# Substitutions at the interface of a minibinder with BU488

The binder covered a surface of UPF0250 protein BU488, from Buchnera aphidicola subsp. Acyrthosiphon pisum, where hydrophobic side chains from helices and strands lay beside polar, lysine- and arginine-bearing loops. All structures, and whether each change favored or opposed binding, were predicted by computation and not checked by experiment.

Target sequence: MKTKLREMLRFPCFFTYKIIGLAQPELIDQIIKVIQIQIPGDYTPQVKSSNRGNYLSVSITICAKNFEQIECLYHEISKINIVRMVL

Starting binder, a helical protein of 83 residues: PSFEERRNQVLKEQYEIKKKMEEEVAKMKDEEDKRVGNQYIKIVEKNIETAKKITDDDLLELYEENLADLYIMLEEVEEKNRQ

Folding the sequences together gives this model.
């Protein structure tokens, strides 16, 4: 069994964030705005709602130039107050 | 399964991913590869700490699904002489 680690050792590389936040209308826009500041681009997030509808799962793939971009976005997305988890 | 059992299973899976990443990094010869690999391991450690704090069943459901999507189980079957 292999992890994805080998695919992510060289930059630039694609990295997928899976973000869970409160199911509110501004969630996706707030995530995209944070990403756009660091990595401008056209993003088409994949979105899934929880069974009870309290949360959304948002998946976004970026092209990272280095690990510092990945770590920075991890921190910046986590600061969004309606975001609960970044995986 | 109970909420506690489900959360413990999620944590077990995260620790297994971390262990596999540590094993892969330990085999690396390139110092830059090791450095980057260790940085990804730190992200997994943060995720484990966050998962320990989940108390909401609806939130845990999405986390379980996200983790299943990220679970890396690769078997390369394209090479003719693979075992």
């Amino acid at each position: 069994m292999k992890t994805k680690l080998r695919e992510m050792l060289r930059f630039p590389c694609f990295f997928t964030y899976k973000i869970i936040g409160l199911a509110q209308p501004e969630l996706i826009d707030q995530i995209i705005k944070v990403i756009q500041i660091q990595i401008p681009g056209d993003y088409t997030p994949q979105v899934k709602s929880s069974n009870r509808g309290n949360y959304l799962s948002v998946s976004i793939t970026i092209c990272a130039k280095n690990f510092e971009q990945i770590e920075c976005l991890y921190h910046e997305i986590s600061k969004i107050n309606i975001v609960r988890m970044v995986l | 399964p109970s909420f506690e059992e489900r959360r413990n299973q999620v944590l077990k899976e995260q620790y297994e991913i971390k262990k596999k990443m540590e094993e892969e990094v330990a085999k690396m010869k390139d110092e830059e590869d090791k450095r980057v690999g260790n940085q990804y391991i730190k992200i997994v450690e943060k995720n484990i700490e966050t998962a320990k704090k989940i108390t909401d069943d609806d939130l845990l459901e999405l986390y379980e699904e996200n983790l299943a999507d990220l679970y890396i189980m690769l078997e390369e079957v394209e090479e003719k002489n693979r075992q």

Each design was compared with its parent, the best design up to that point. Substitutions always refer to the binder.

## Q39Y/L62I/D69E

Predicted affinity rose with Q39Y/L62I/D69E, which became the parent. In helix 2, Q39 had contacted only target F67, whereas tyrosine also reached I70, E71 and Y74. In helix 3, I62 kept target I20 and Y55 but covered less of their surroundings, and E69 exchanged a salt bridge to target K18 for contact with L87. The aromatic ring plausibly helped, although simultaneous substitutions and a shift in the binder's placement prevented firm attribution.

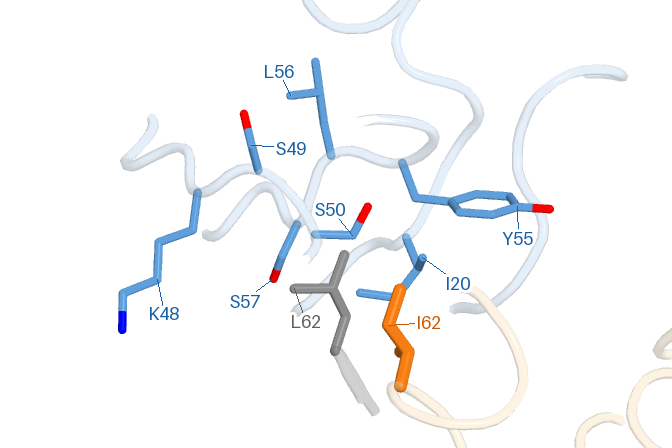
L62I beside target I20, S50, Y55 and S57, with the old side chain gray, the new one orange and target residues blue. Throughout, dashed lines are the polar contacts of just the one model drawn; the description keeps to bonds found in a majority of the models.

## Y39F/Y63A

Y39F/Y63A was predicted to bind better and was carried forward. F39 retained the tyrosine's partners and added target M8, consistent with a nonpolar ring suiting this patch. In helix 3, A63 only grazed target M85 and lost the hydrogen bond to the R84 backbone, but binder T50 took over both interactions, perhaps compensating.

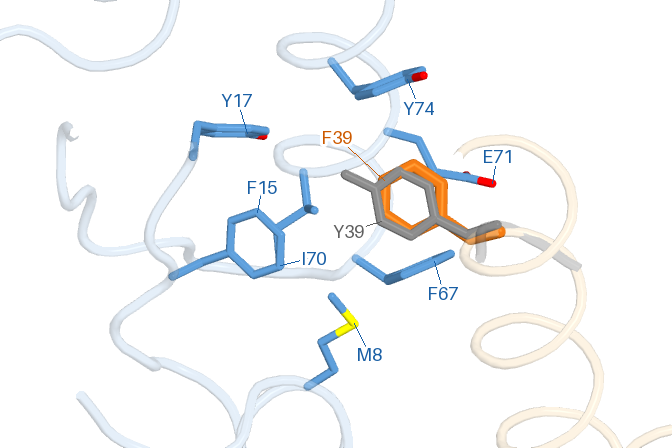
Y39F among target M8, F67, I70, E71 and Y74.

## V36W/D56F

Computed binding held steady with V36W/D56F, and the parent was retained. In helix 2, W36 gained target L9, F15 and I70 while losing L5. In the following loop, F56 still lay against target Y55 but lacked aspartate's hydrogen bond to it. Gains and losses may have cancelled.

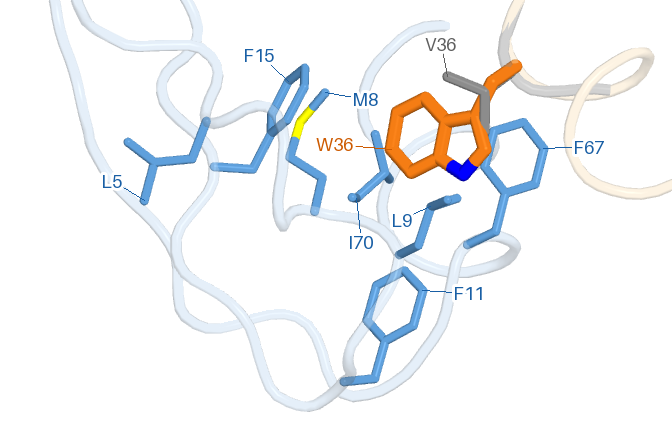
V36W with target L5, M8, L9, F15, F67 and I70.

## V36I/Y40E/T50L

The modelled interaction got weaker with V36I/Y40E/T50L, and these helix 2 substitutions were dropped. Positions 36 and 40 both lost target M8, with E40 instead hydrogen-bonding to target T3 and the L5 backbone. L50 kept target M85 but had no hydroxyl for the R84 backbone, and the binder shifted. The lost bond, or a charge beside hydrophobic residues, may have been responsible.

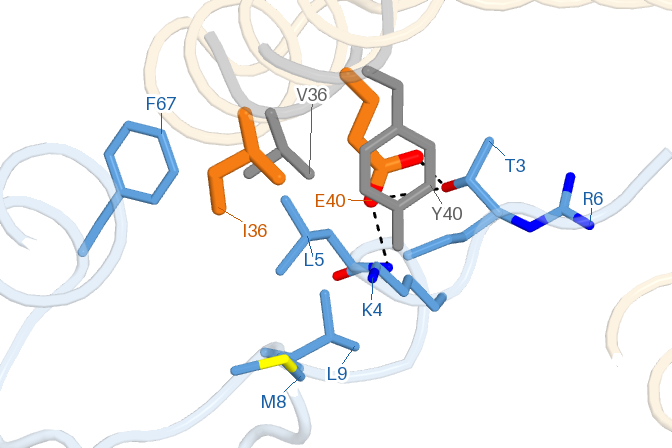
Y40E and V36I near target T3, L5, M8 and F67.

## D33K/I62L/E69D

D33K/I62L/E69D had a slightly positive predicted effect and supplied the next parent. In helix 2, the longer K33 rested against target L9, which aspartate had scarcely reached. Positions 62 and 69 returned to their starting residues: L62 had the same partners as isoleucine, while D69 recovered the salt bridge to target K18 and kept L87. That charge pair may have contributed.

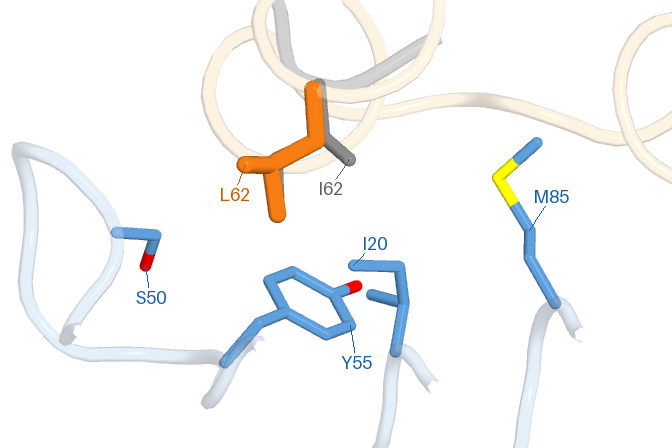
I62L beside target I20, S50, Y55 and M85.

## N47H/N66S/K80A

N47H/N66S/K80A left predicted affinity about the same and was not kept. In helix 2, H47 preserved the hydrogen bond to the target V86 backbone and added contact with L87. In helix 3, the shorter S66 lost its hydrogen bond to target K18, and A80 kept target L5 but lost R6.

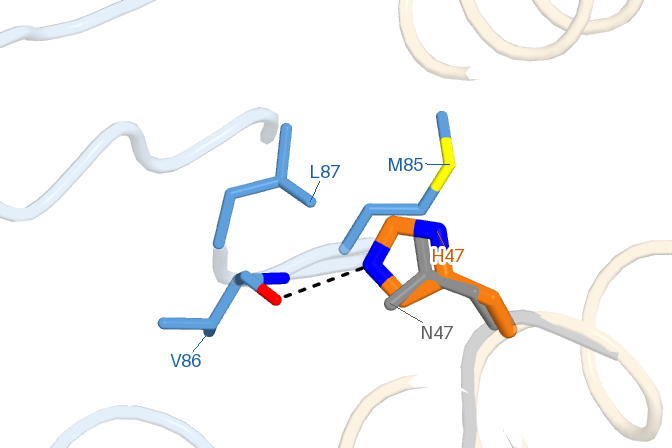
N47H alongside target M85, V86 and L87.

## E32A/I72E

The predicted effect of E32A/I72E was neutral, so the parent stood. Position 32 in helix 2 only brushed target L9 with either side chain. In helix 3, I72 had no persistent partner and E72 hardly reached target K2, suggesting that both positions were peripheral.

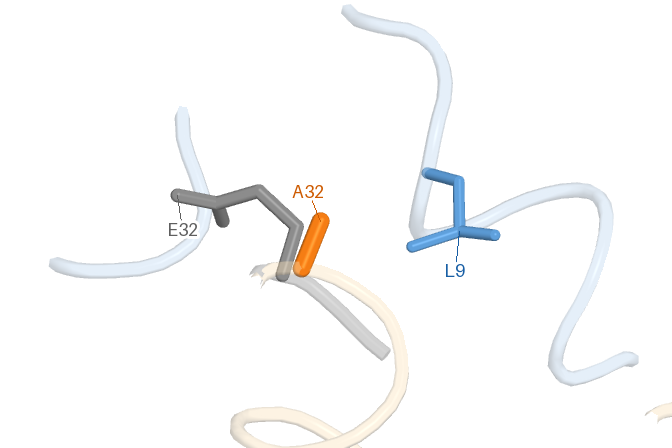
E32A near target L9.

## E32A/K46D

With E32A/K46D, computed binding was essentially unchanged, and the parent remained. In helix 2, D46 formed a hydrogen bond to target Y74, which lysine had only skimmed, while A32 stayed marginal. Losses elsewhere, including the salt bridge from binder D57 to target R52, may have offset the new bond.

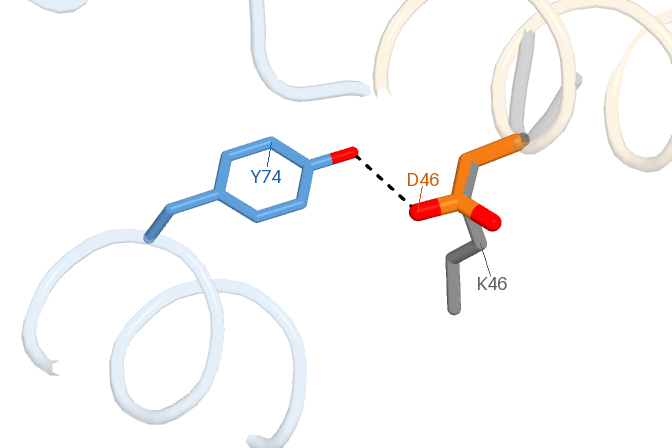
K46D beside target Y74.

## E32A/K46D/K80A

Computed binding went up slightly with E32A/K46D/K80A, which became the parent. D46 again bonded to target Y74, and A80 kept target L5 while losing R6. Only K80A distinguished this design from the preceding one, so removing a positive charge near target R6 may have helped. Any benefit appeared small and dependent on context, since K80A had brought no gain alongside N47H/N66S.

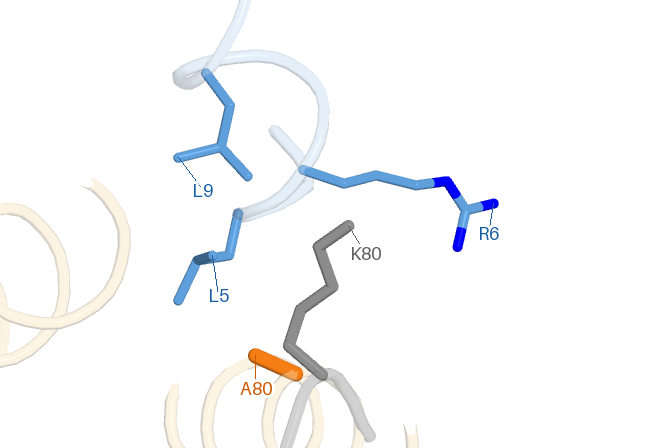
K80A with target L5, R6 and L9.

## K20E/D58E

K20E/D58E was predicted to bind about as well as the parent and was set aside. Position 20 in helix 1 had no lasting target contact before or after. In helix 3, E58 preserved most of aspartate's hydrogen bonds to the target loop from S50 to N54, suggesting that either carboxylate fitted there.

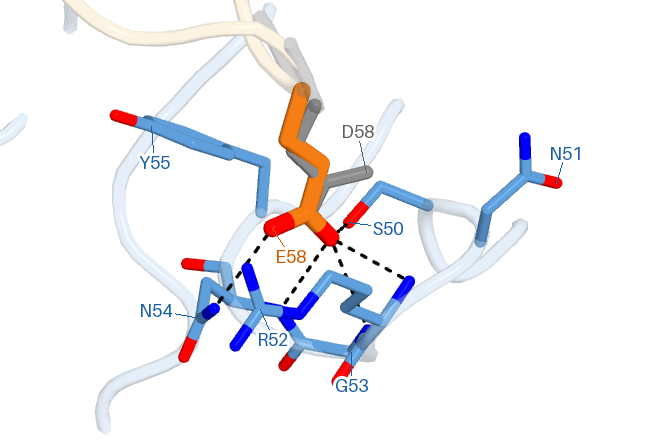
D58E against target residues S50 to Y55.

## K42R/D57E/I72E

Predicted affinity hardly moved with K42R/D57E/I72E, leaving the parent in place. In helix 2, K42 had merely brushed target Y74, whereas arginine formed a salt bridge with E71 and a hydrogen bond with H75. In helix 3, E57 settled against target R52, and E72 remained peripheral. The added contacts did not explain the flat outcome.

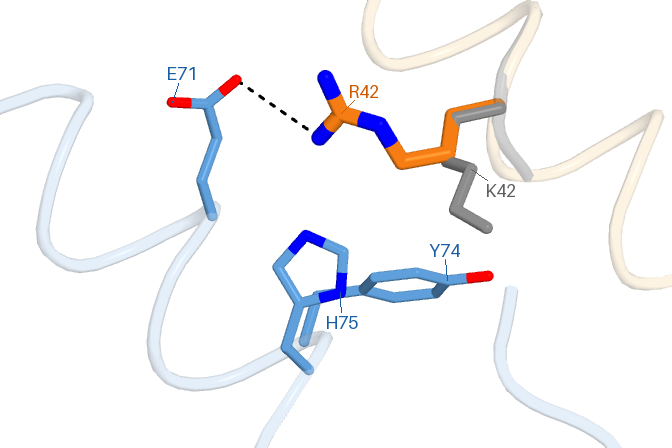
K42R near target E71, Y74 and H75.

## K33Y/D46V/D69L

The modelled interaction was similar in strength with K33Y/D46V/D69L, which was not adopted. Y33 added target L5 to its contact with L9, while V46 lost the hydrogen bond to target Y74. L69 lay against target K2, K18 and L87 without a salt bridge. Extra nonpolar contact may have balanced the polar losses.

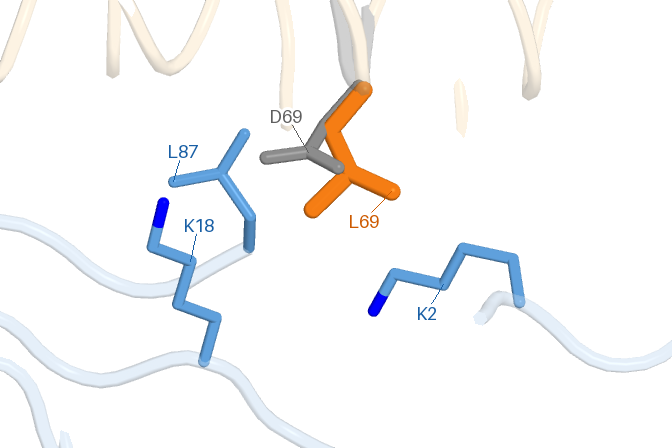
D69L among target K2, K18 and L87.

## R35E/L59E/E76I

R35E/L59E/E76I made little difference to computed binding, and the parent was kept. In helix 2, E35 replaced salt bridges to target E68 and E71 with an approach between like charges. In helix 3, E59 gained a salt bridge to target R84 and a hydrogen bond to Y55, possibly compensating. I76 contacted target K2, K4 and L5 but lost the bond to the L5 backbone.

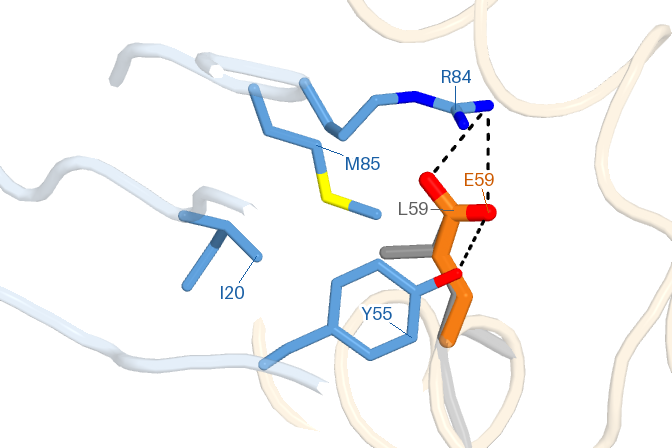
L59E with target I20, Y55, R84 and M85.

## I43V/A63Y/I72D

I43V/A63Y/I72D had a neutral predicted effect and was not carried forward. In helix 2, the smaller V43 retained target Y74 and L87, while D72 found no stable partner. Y63 regained its bond to the target R84 backbone as binder T50 lost its own, suggesting that these positions were alternative donors.

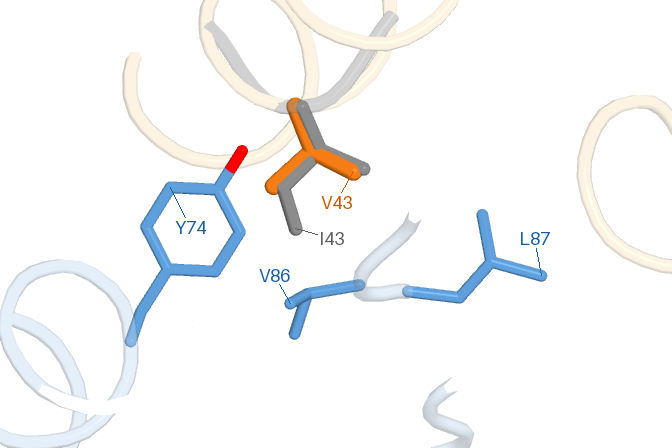
I43V beside target Y74, V86 and L87.

## V36W/F39Y

Predicted affinity stayed level with V36W/F39Y, so the parent was unchanged. W36 added target F15 and I70, and Y39 kept phenylalanine's partners, but binder Y40 lost its contacts with target T3 and M8. Tryptophan may have gained surface at its neighbor's expense.

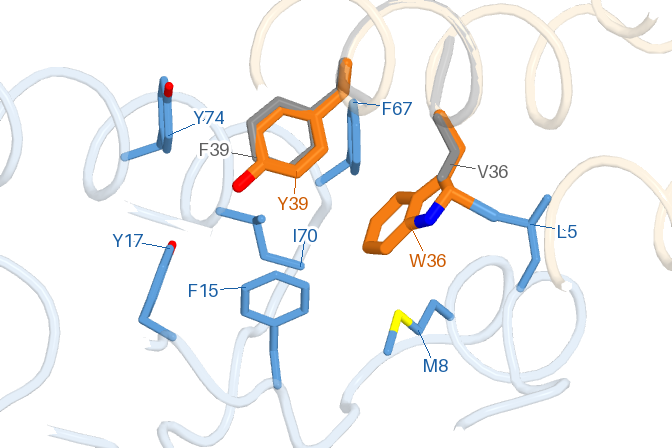
F39Y and V36W among target L5, M8, F15, F67, I70 and Y74.

## The resulting design and the target's preferences

The best design overall came from the E32A/K46D/K80A step. It differed from the start by E32A/D33K/Q39F/K46D/Y63A/K80A and was predicted to bind far better, with a confidently modelled interface.

Final sequence: PSFEERRNQVLKEQYEIKKKMEEEVAKMKDEAKKRVGNFYIKIVEDNIETAKKITDDDLLELAEENLADLYIMLEEVEEANRQ

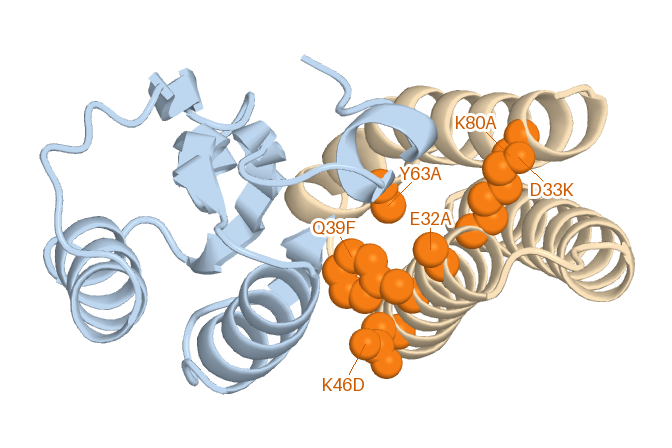
The whole final complex, with the target pale blue, the binder pale orange and side chains differing from the start as orange spheres.

The predictions favored an aromatic residue at binder position 39 against target F67, I70 and Y74, flanked by hydrophobic side chains at 36 and 43 and tyrosine at 40. Along the target strand, they favored hydrogen bonds to the backbone, from binder asparagine or histidine at 47 to V86, and from a hydroxyl at 50 or 63 to R84. The best model also placed a carboxylate at 58 against the target's S50 to N54 loop, and aspartates at 46 and 69 against target Y74 and K18, although the latter pair could be replaced alongside K33Y.

Extra bulk at 36 and acidic residues at peripheral positions 20 and 72 brought no predicted gain in the combinations tried. The combination to avoid was V36I/Y40E/T50L, which put a charge beside the hydrophobic patch and removed a hydrogen bond to the target's strand.